Designing a minibinder for a DUF4174 protein

The target is a DUF4174 domain-containing protein from Runella zeae, possibly a single domain of it.

Target sequence: MMIYLAWAALLLGETSLTEKLQNLTWKKRVVVIYSPHRNDAEFQLQKKLFEGFYNDFLERDLVVLEYTLANLSVEDRQVLNQRFEYNPRRFGCWLVGKDGTIKLSSYEPVNSSVLFGLIDAMPMRQAEKKKS

Starting binder: MRKLSEEEKKARREEFEKKLQKAVEQTIELGKENGDSEEEVREDLKSLYKNAKMILKEYLNGNIDSVSFMG

A model of the two together, with the target as the first chain:
Amino acid sequence: MMIYLAWAALLLGETSLTEKLQNLTWKKRVVVIYSPHRNDAEFQLQKKLFEGFYNDFLERDLVVLEYTLANLSVEDRQVLNQRFEYNPRRFGCWLVGKDGTIKLSSYEPVNSSVLFGLIDAMPMRQAEKKKS
Amino acid sequence: MRKLSEEEKKARREEFEKKLQKAVEQTIELGKENGDSEEEVREDLKSLYKNAKMILKEYLNGNIDSVSFMG
Repeated sequence: MMIYLAWAALLLGETSLTEKLQNLTWKKRVVVIYSPHRNDAEFQLQKKLFEGFYNDFLERDLVVLEYTLANLSVEDRQVLNQRFEYNPRRFGCWLVGKDGTIKLSSYEPVNSSVLFGLIDAMPMRQAEKKKS
Repeated sequence: MRKLSEEEKKARREEFEKKLQKAVEQTIELGKENGDSEEEVREDLKSLYKNAKMILKEYLNGNIDSVSFMG
């Protein structure tokens, strides 16, 4: 039991973007953020815009995945290109719903109010709030 | 941020309105399935329209590139 939990955590840290998204389907909403370089202003702004909202993320089952050129495998680049239609020279931010489909895409940083407002507008989210 | 032509704004508004209508229908249907009161459903719809108005503004201004409520 405990070995499986340790291996699962390790696999999530080493797994492809495809496997992460498959494992999270129907469990979590996923924000994917990408920038060519970690020190890019838009990438850092996006991370700053999400600071201080831990409870809001937890309440909405929301997980953030961060990608830059330095940590992208060939496979992950293909997923970002084909599924997310990313521009490798630009910042990008995407929301993946619990059904695994993209609900928001933006080539500019997204304020937390916009992200939460979109999630809260979803009928699935409204139903979730009543079952908690 | 990019500026949208009036034709692009019209197309985005029509697309968004169709998605919003589906979200309204789903909200009502889930309320029925869950046994929610009419007041609870009305509050859910008020929240839906409030959030949708904010999102539509961002979408028409070109601040986000695509959006969907379902899922």

All structures and binding outcomes here are computer predictions, not measurements.

1. What happens with a change from V to W at position 67, in the binder's strand? Predicted affinity falls. Both side chains rest against target L118, but with W, binder I55 loses target V114 while binder I64 gains target L104. The bulky ring may disturb the packing around it. The starting design remains the parent, on which the next change is made.

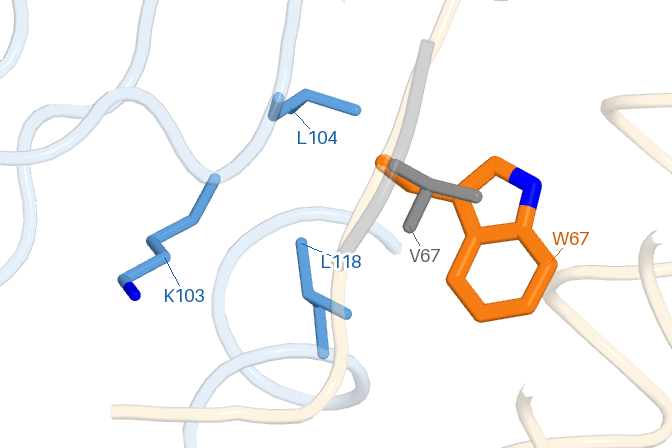
V to W at position 67 near target K103, L104 and L118, with the old side chain gray, the new one orange and target residues blue. Only one of the repeated predictions is pictured each time, with dashes for its possible hydrogen bonds; a bond that most other predictions lack is treated as absent in the text.

2. How about S to I at position 66, next door? Predicted affinity holds steady. Isoleucine keeps the backbone pairing with target S105 and adds packing against target I102, L104 and S105, but gives up serine's side-chain hydrogen bond. Binder V67 also leaves target L118, so gains and losses may cancel. S66 stays.

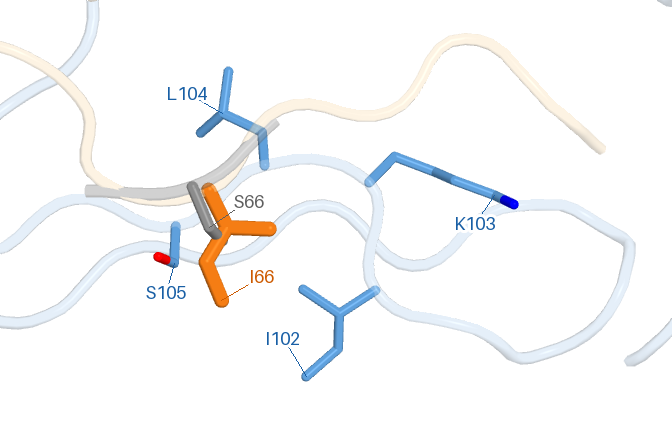
S to I at position 66, with target I102, K103, L104 and S105.

3. Does D to E at position 65, in the same strand, make a difference? It is expected to help. Aspartate lay against target S106 and hydrogen-bonded to the backbone of target Y107. Glutamate, one carbon longer, lies against Y107 instead and preserves the backbone pairing with target S105. The extra reach seems to suit this spot, and the variant becomes the parent.

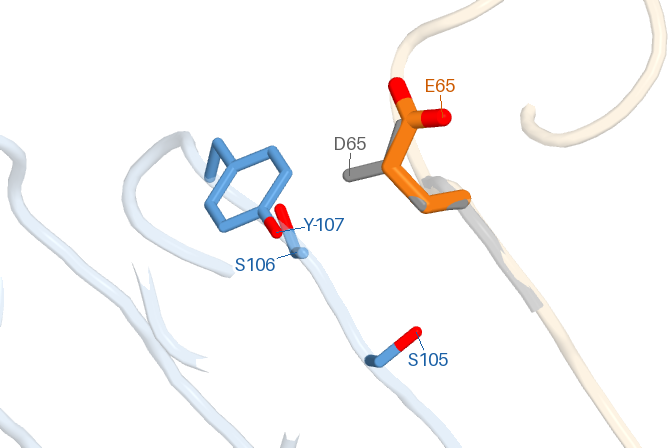
D to E at position 65, with target S105, S106 and Y107.

4. What does M to Q at position 54, in the binder's second helix, do? The change is computed to be unfavorable. Methionine sat against S113 and G117 on a target helix, whereas glutamine only grazes S113 and V114. Glycine leaves the helix surface exposed, and a flexible nonpolar chain probably covers it better than an amide does. M54 is kept.

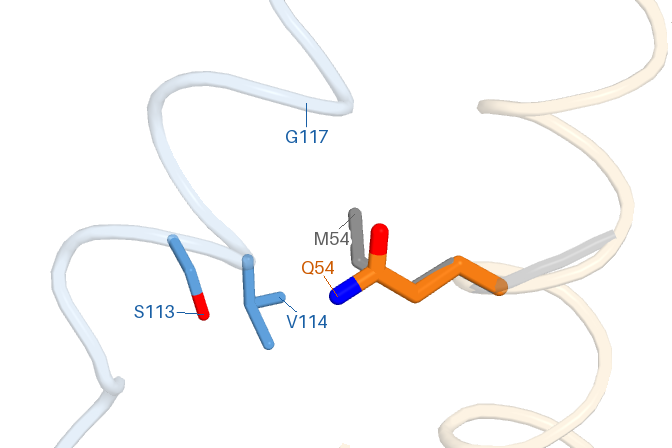
M to Q at position 54, with target S113, V114 and G117.

5. And M to K at position 54? Predicted affinity falls here too. Lysine merely brushes target S113 and loses G117. Like glutamine, it has a polar tip that likely prefers water to this surface, so the parent stands.

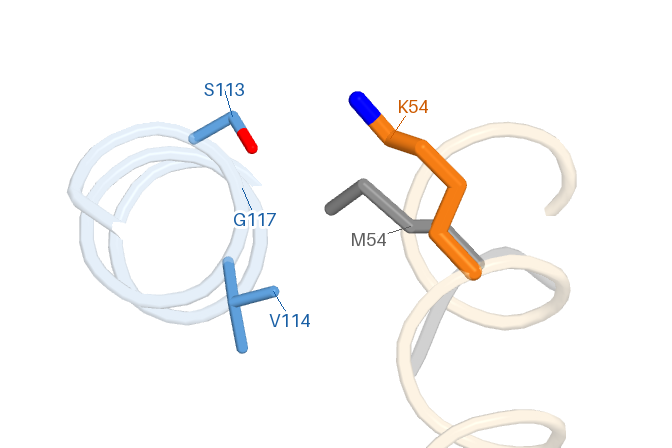
M to K at position 54, with target S113, V114 and G117.

6. What comes of combining A to K at position 23, D to I at position 36 and M to E at position 54? Predicted affinity drops sharply, and the binder can no longer be placed reliably. In the parent, A23 in the first helix touches target P123, D36 in a loop forms a salt bridge with target K130, and M54 covers target S113 and G117. Crowding, a lost charge pair and a polar group at 54 could each contribute, but this round cannot separate them. None is kept.

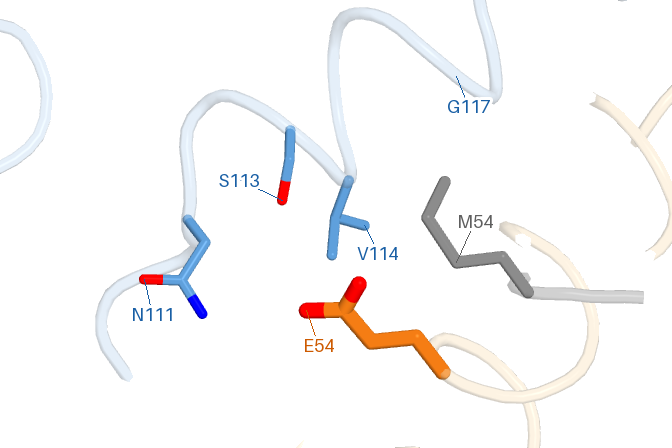
M to E at position 54, with target N111, S113, V114 and G117.

7. Does E to Q at position 65 matter? It is expected to hurt. Glutamine makes the same contacts with target S105 and Y107, although binder M1 loses its hydrogen bond to target E108 and binder S68 its packing against target K103. With D and Q both behind E, length and negative charge may both count, though no salt bridge explains the preference. E65 remains.

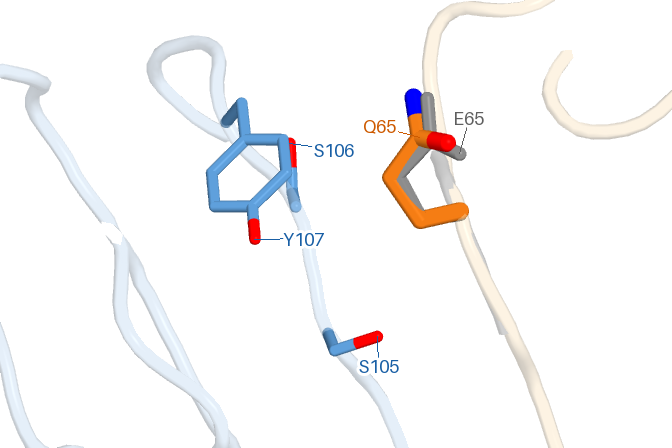
E to Q at position 65, with target S105, S106 and Y107.

8. What follows from L to A at position 48, in the second helix? Predicted affinity rises. Alanine still meets target A121, as leucine did, while binder N51 loses A121 and binder M54 loses target G117. The contacts offer no clear reason for the gain, though a smaller side chain may let the helix settle more comfortably. This is the new parent.

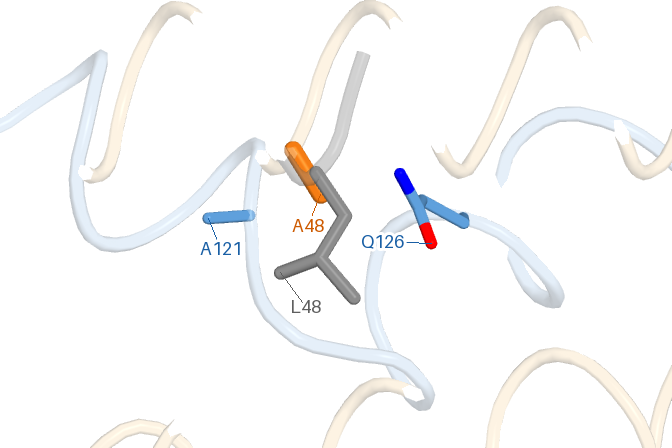
L to A at position 48, with target A121 and Q126.

9. How does E to Q at position 40, earlier in that helix, fare? The change is computed to be neutral. Glutamate only skimmed target K130, and glutamine lies more fully against it. The lost charge may matter little because binder D36 and D44 already pair with that lysine. E40 is retained.

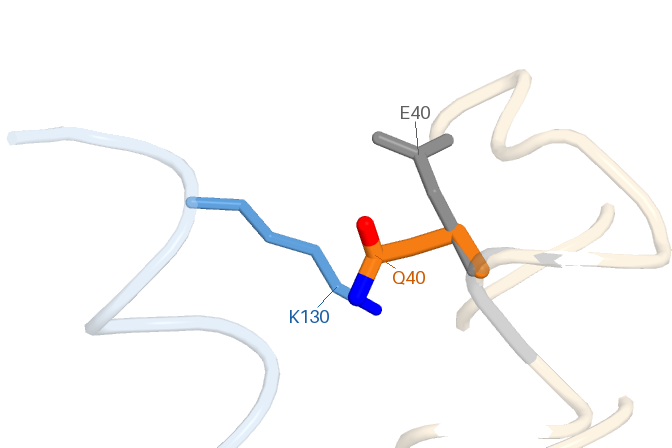
E to Q at position 40, with target K130.

10. What about N to I at position 51, also in the second helix? Predicted affinity falls steeply. Asparagine touched target G117; isoleucine reaches D120 and A121 as well, while binder M54 loses target S113. A branched nonpolar group beside the charged D120 may fit awkwardly in this parent. Touching more of the target does not guarantee a gain, and N51 stays.

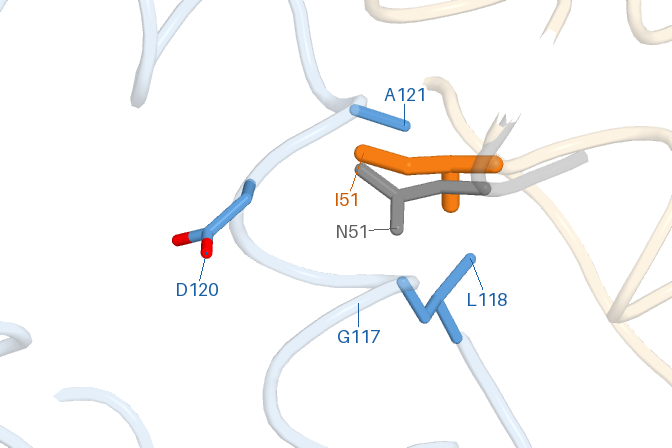
N to I at position 51, with target G117, L118, D120 and A121.

11. Does S to T at position 68, in the strand, alter anything? Predicted affinity is essentially unchanged. Both residues pair with target K103 through the backbone and rest against it, so the added methyl group appears to offer nothing new. The parent is unaltered.

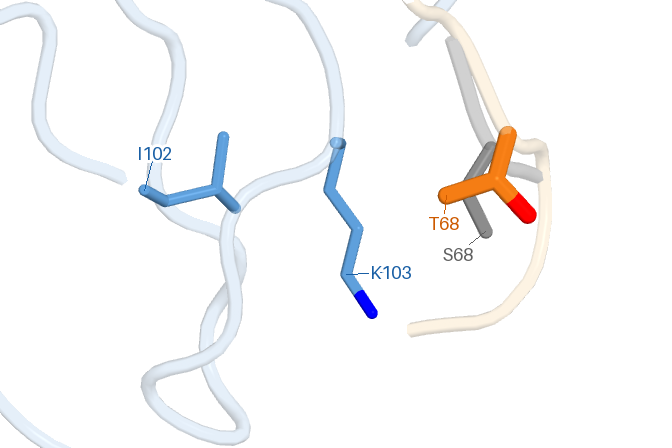
S to T at position 68, with target I102 and K103.

12. What do M to S at position 1, N to R at position 63 and S to D at position 68 do together? The set is computed to be favorable. In the binder's loops, S1 keeps the backbone hydrogen bond to target E108 without methionine's packing, and R63 keeps the one to target S106. D68 holds the same contacts with target K103. Its charge could complement that lysine, but no salt bridge appears, and no single change can take the credit. All three pass into the new parent.

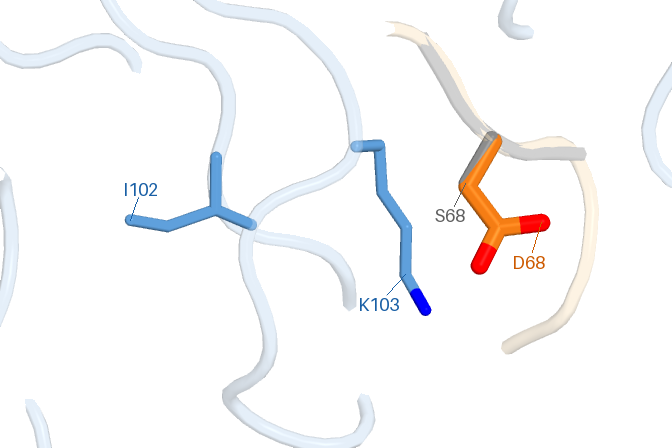
S to D at position 68, with target I102 and K103.

13. What if D goes to Y at position 68? Predicted affinity stays about level. Tyrosine preserves the backbone pairing and packing with target K103, although binder G71 loses its backbone bond to target D99. The backbone at 68 thus seems to matter more than side-chain size or charge. D68 is carried on.

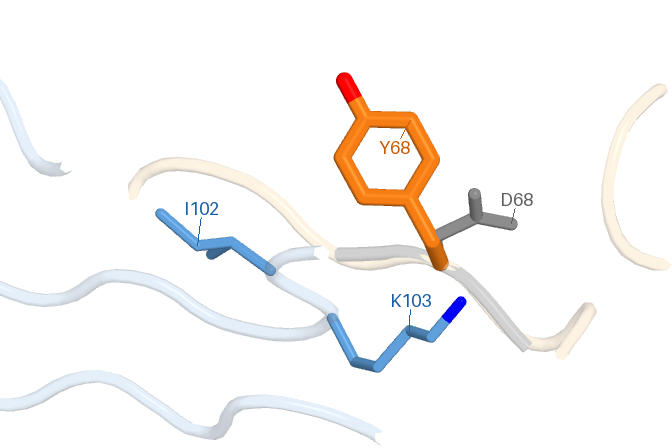
D to Y at position 68, with target I102 and K103.

14. How does I to T at position 64, just before the strand, turn out? It is expected neither to help nor to hurt. Isoleucine had only glancing contact with target S105 and S106. Threonine settles against target L104, but binder V67 loses target L118, perhaps an even trade. I64 stays.

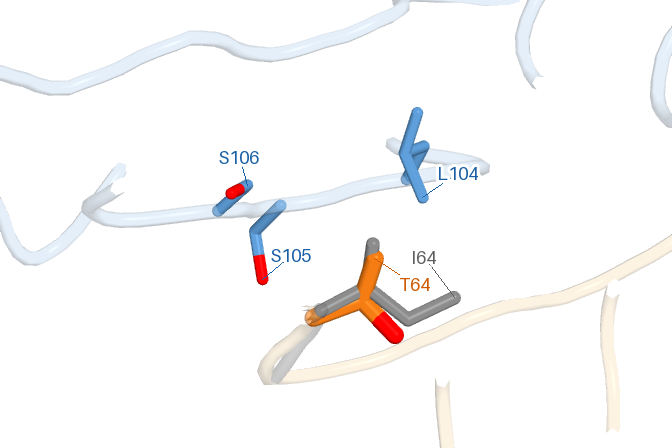
I to T at position 64, with target L104, S105 and S106.

15. What results from N to I at position 51, D to S at position 68 and M to D at position 70 together? Predicted affinity hardly moves. I51 again reaches target G117, D120 and A121, and S68 keeps only the backbone pairing with target K103. D70, in the binder's tail, gains a salt bridge to K103 but sits near the like-charged target D99. Elsewhere, binder M54 gains target V114 and binder T27 loses its hydrogen bond to target Q126. The penalty of round 10 is absent, so the accompanying changes or the newer parent may offset it. The parent is retained.

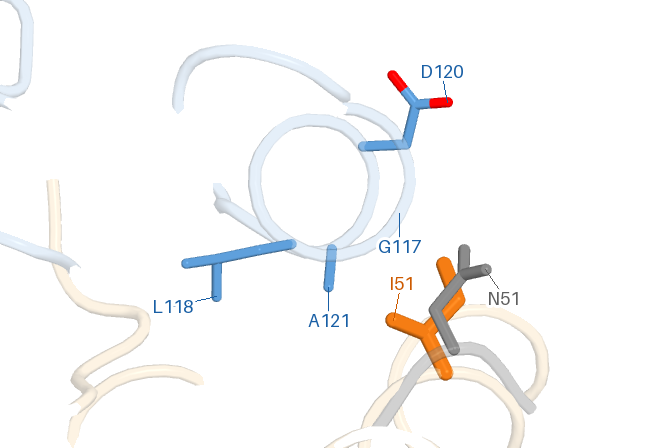
N to I at position 51, with target G117, L118, D120 and A121.

16. What is the effect of D to Y at position 44, V to K at position 67 and F to V at position 69? Predicted affinity plunges, leaving no dependable model of the complex. In the parent, D44 in the second helix contacts target Q126 and forms a salt bridge with target K130, V67 rests on target L118, and F69 covers target L118 and A121. The set removes a charge pair, puts a charge by a nonpolar patch and shrinks the side chain covering it. Any of these could be responsible, and none is adopted.

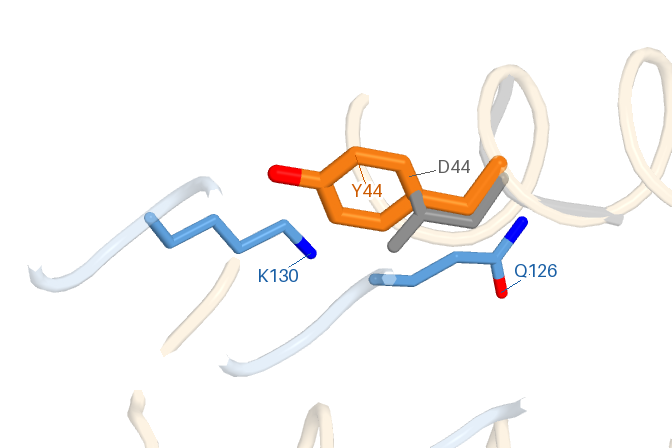
D to Y at position 44, with the variant laid onto the earlier design's pose and target Q126 and K130 drawn.

The best design overall comes from round 12. It carries S1, A48, R63, E65 and D68, and its predicted affinity is far above that of the start, with a confidently modelled interface.

Final binder: SRKLSEEEKKARREEFEKKLQKAVEQTIELGKENGDSEEEVREDLKSAYKNAKMILKEYLNGRIESVDFMG

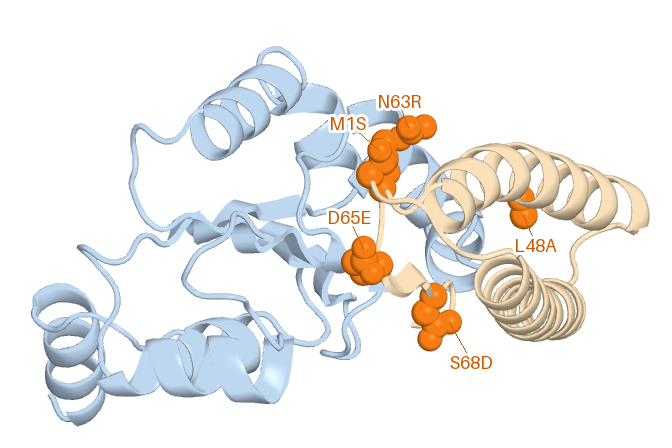
The whole final complex, with the target pale blue, the binder pale orange and side chains that differ from the start as orange spheres.

The predictions favor a binder whose strand pairs with the target's at K103 and S105. Along it, E is preferred at binder position 65, beside target Y107, while 64, 66 and 68 tolerate the alternatives tried.

Against the target's helix, the models favor nonpolar cover: binder I55, V67 and F69 on target L118, M54 by target S113, and a small A48 on target A121. Binder A23, Q26 and L30 meet target P123, and the acidic D36 and D44 pair with target K130, although none of these five was changed alone.

The predictions argue against W at binder position 67 and polar or charged replacements for M54, and they make N safer than I at 51. They also warn against disturbing the K130 salt bridges and the nonpolar contacts together, since both such combinations left no reliable complex.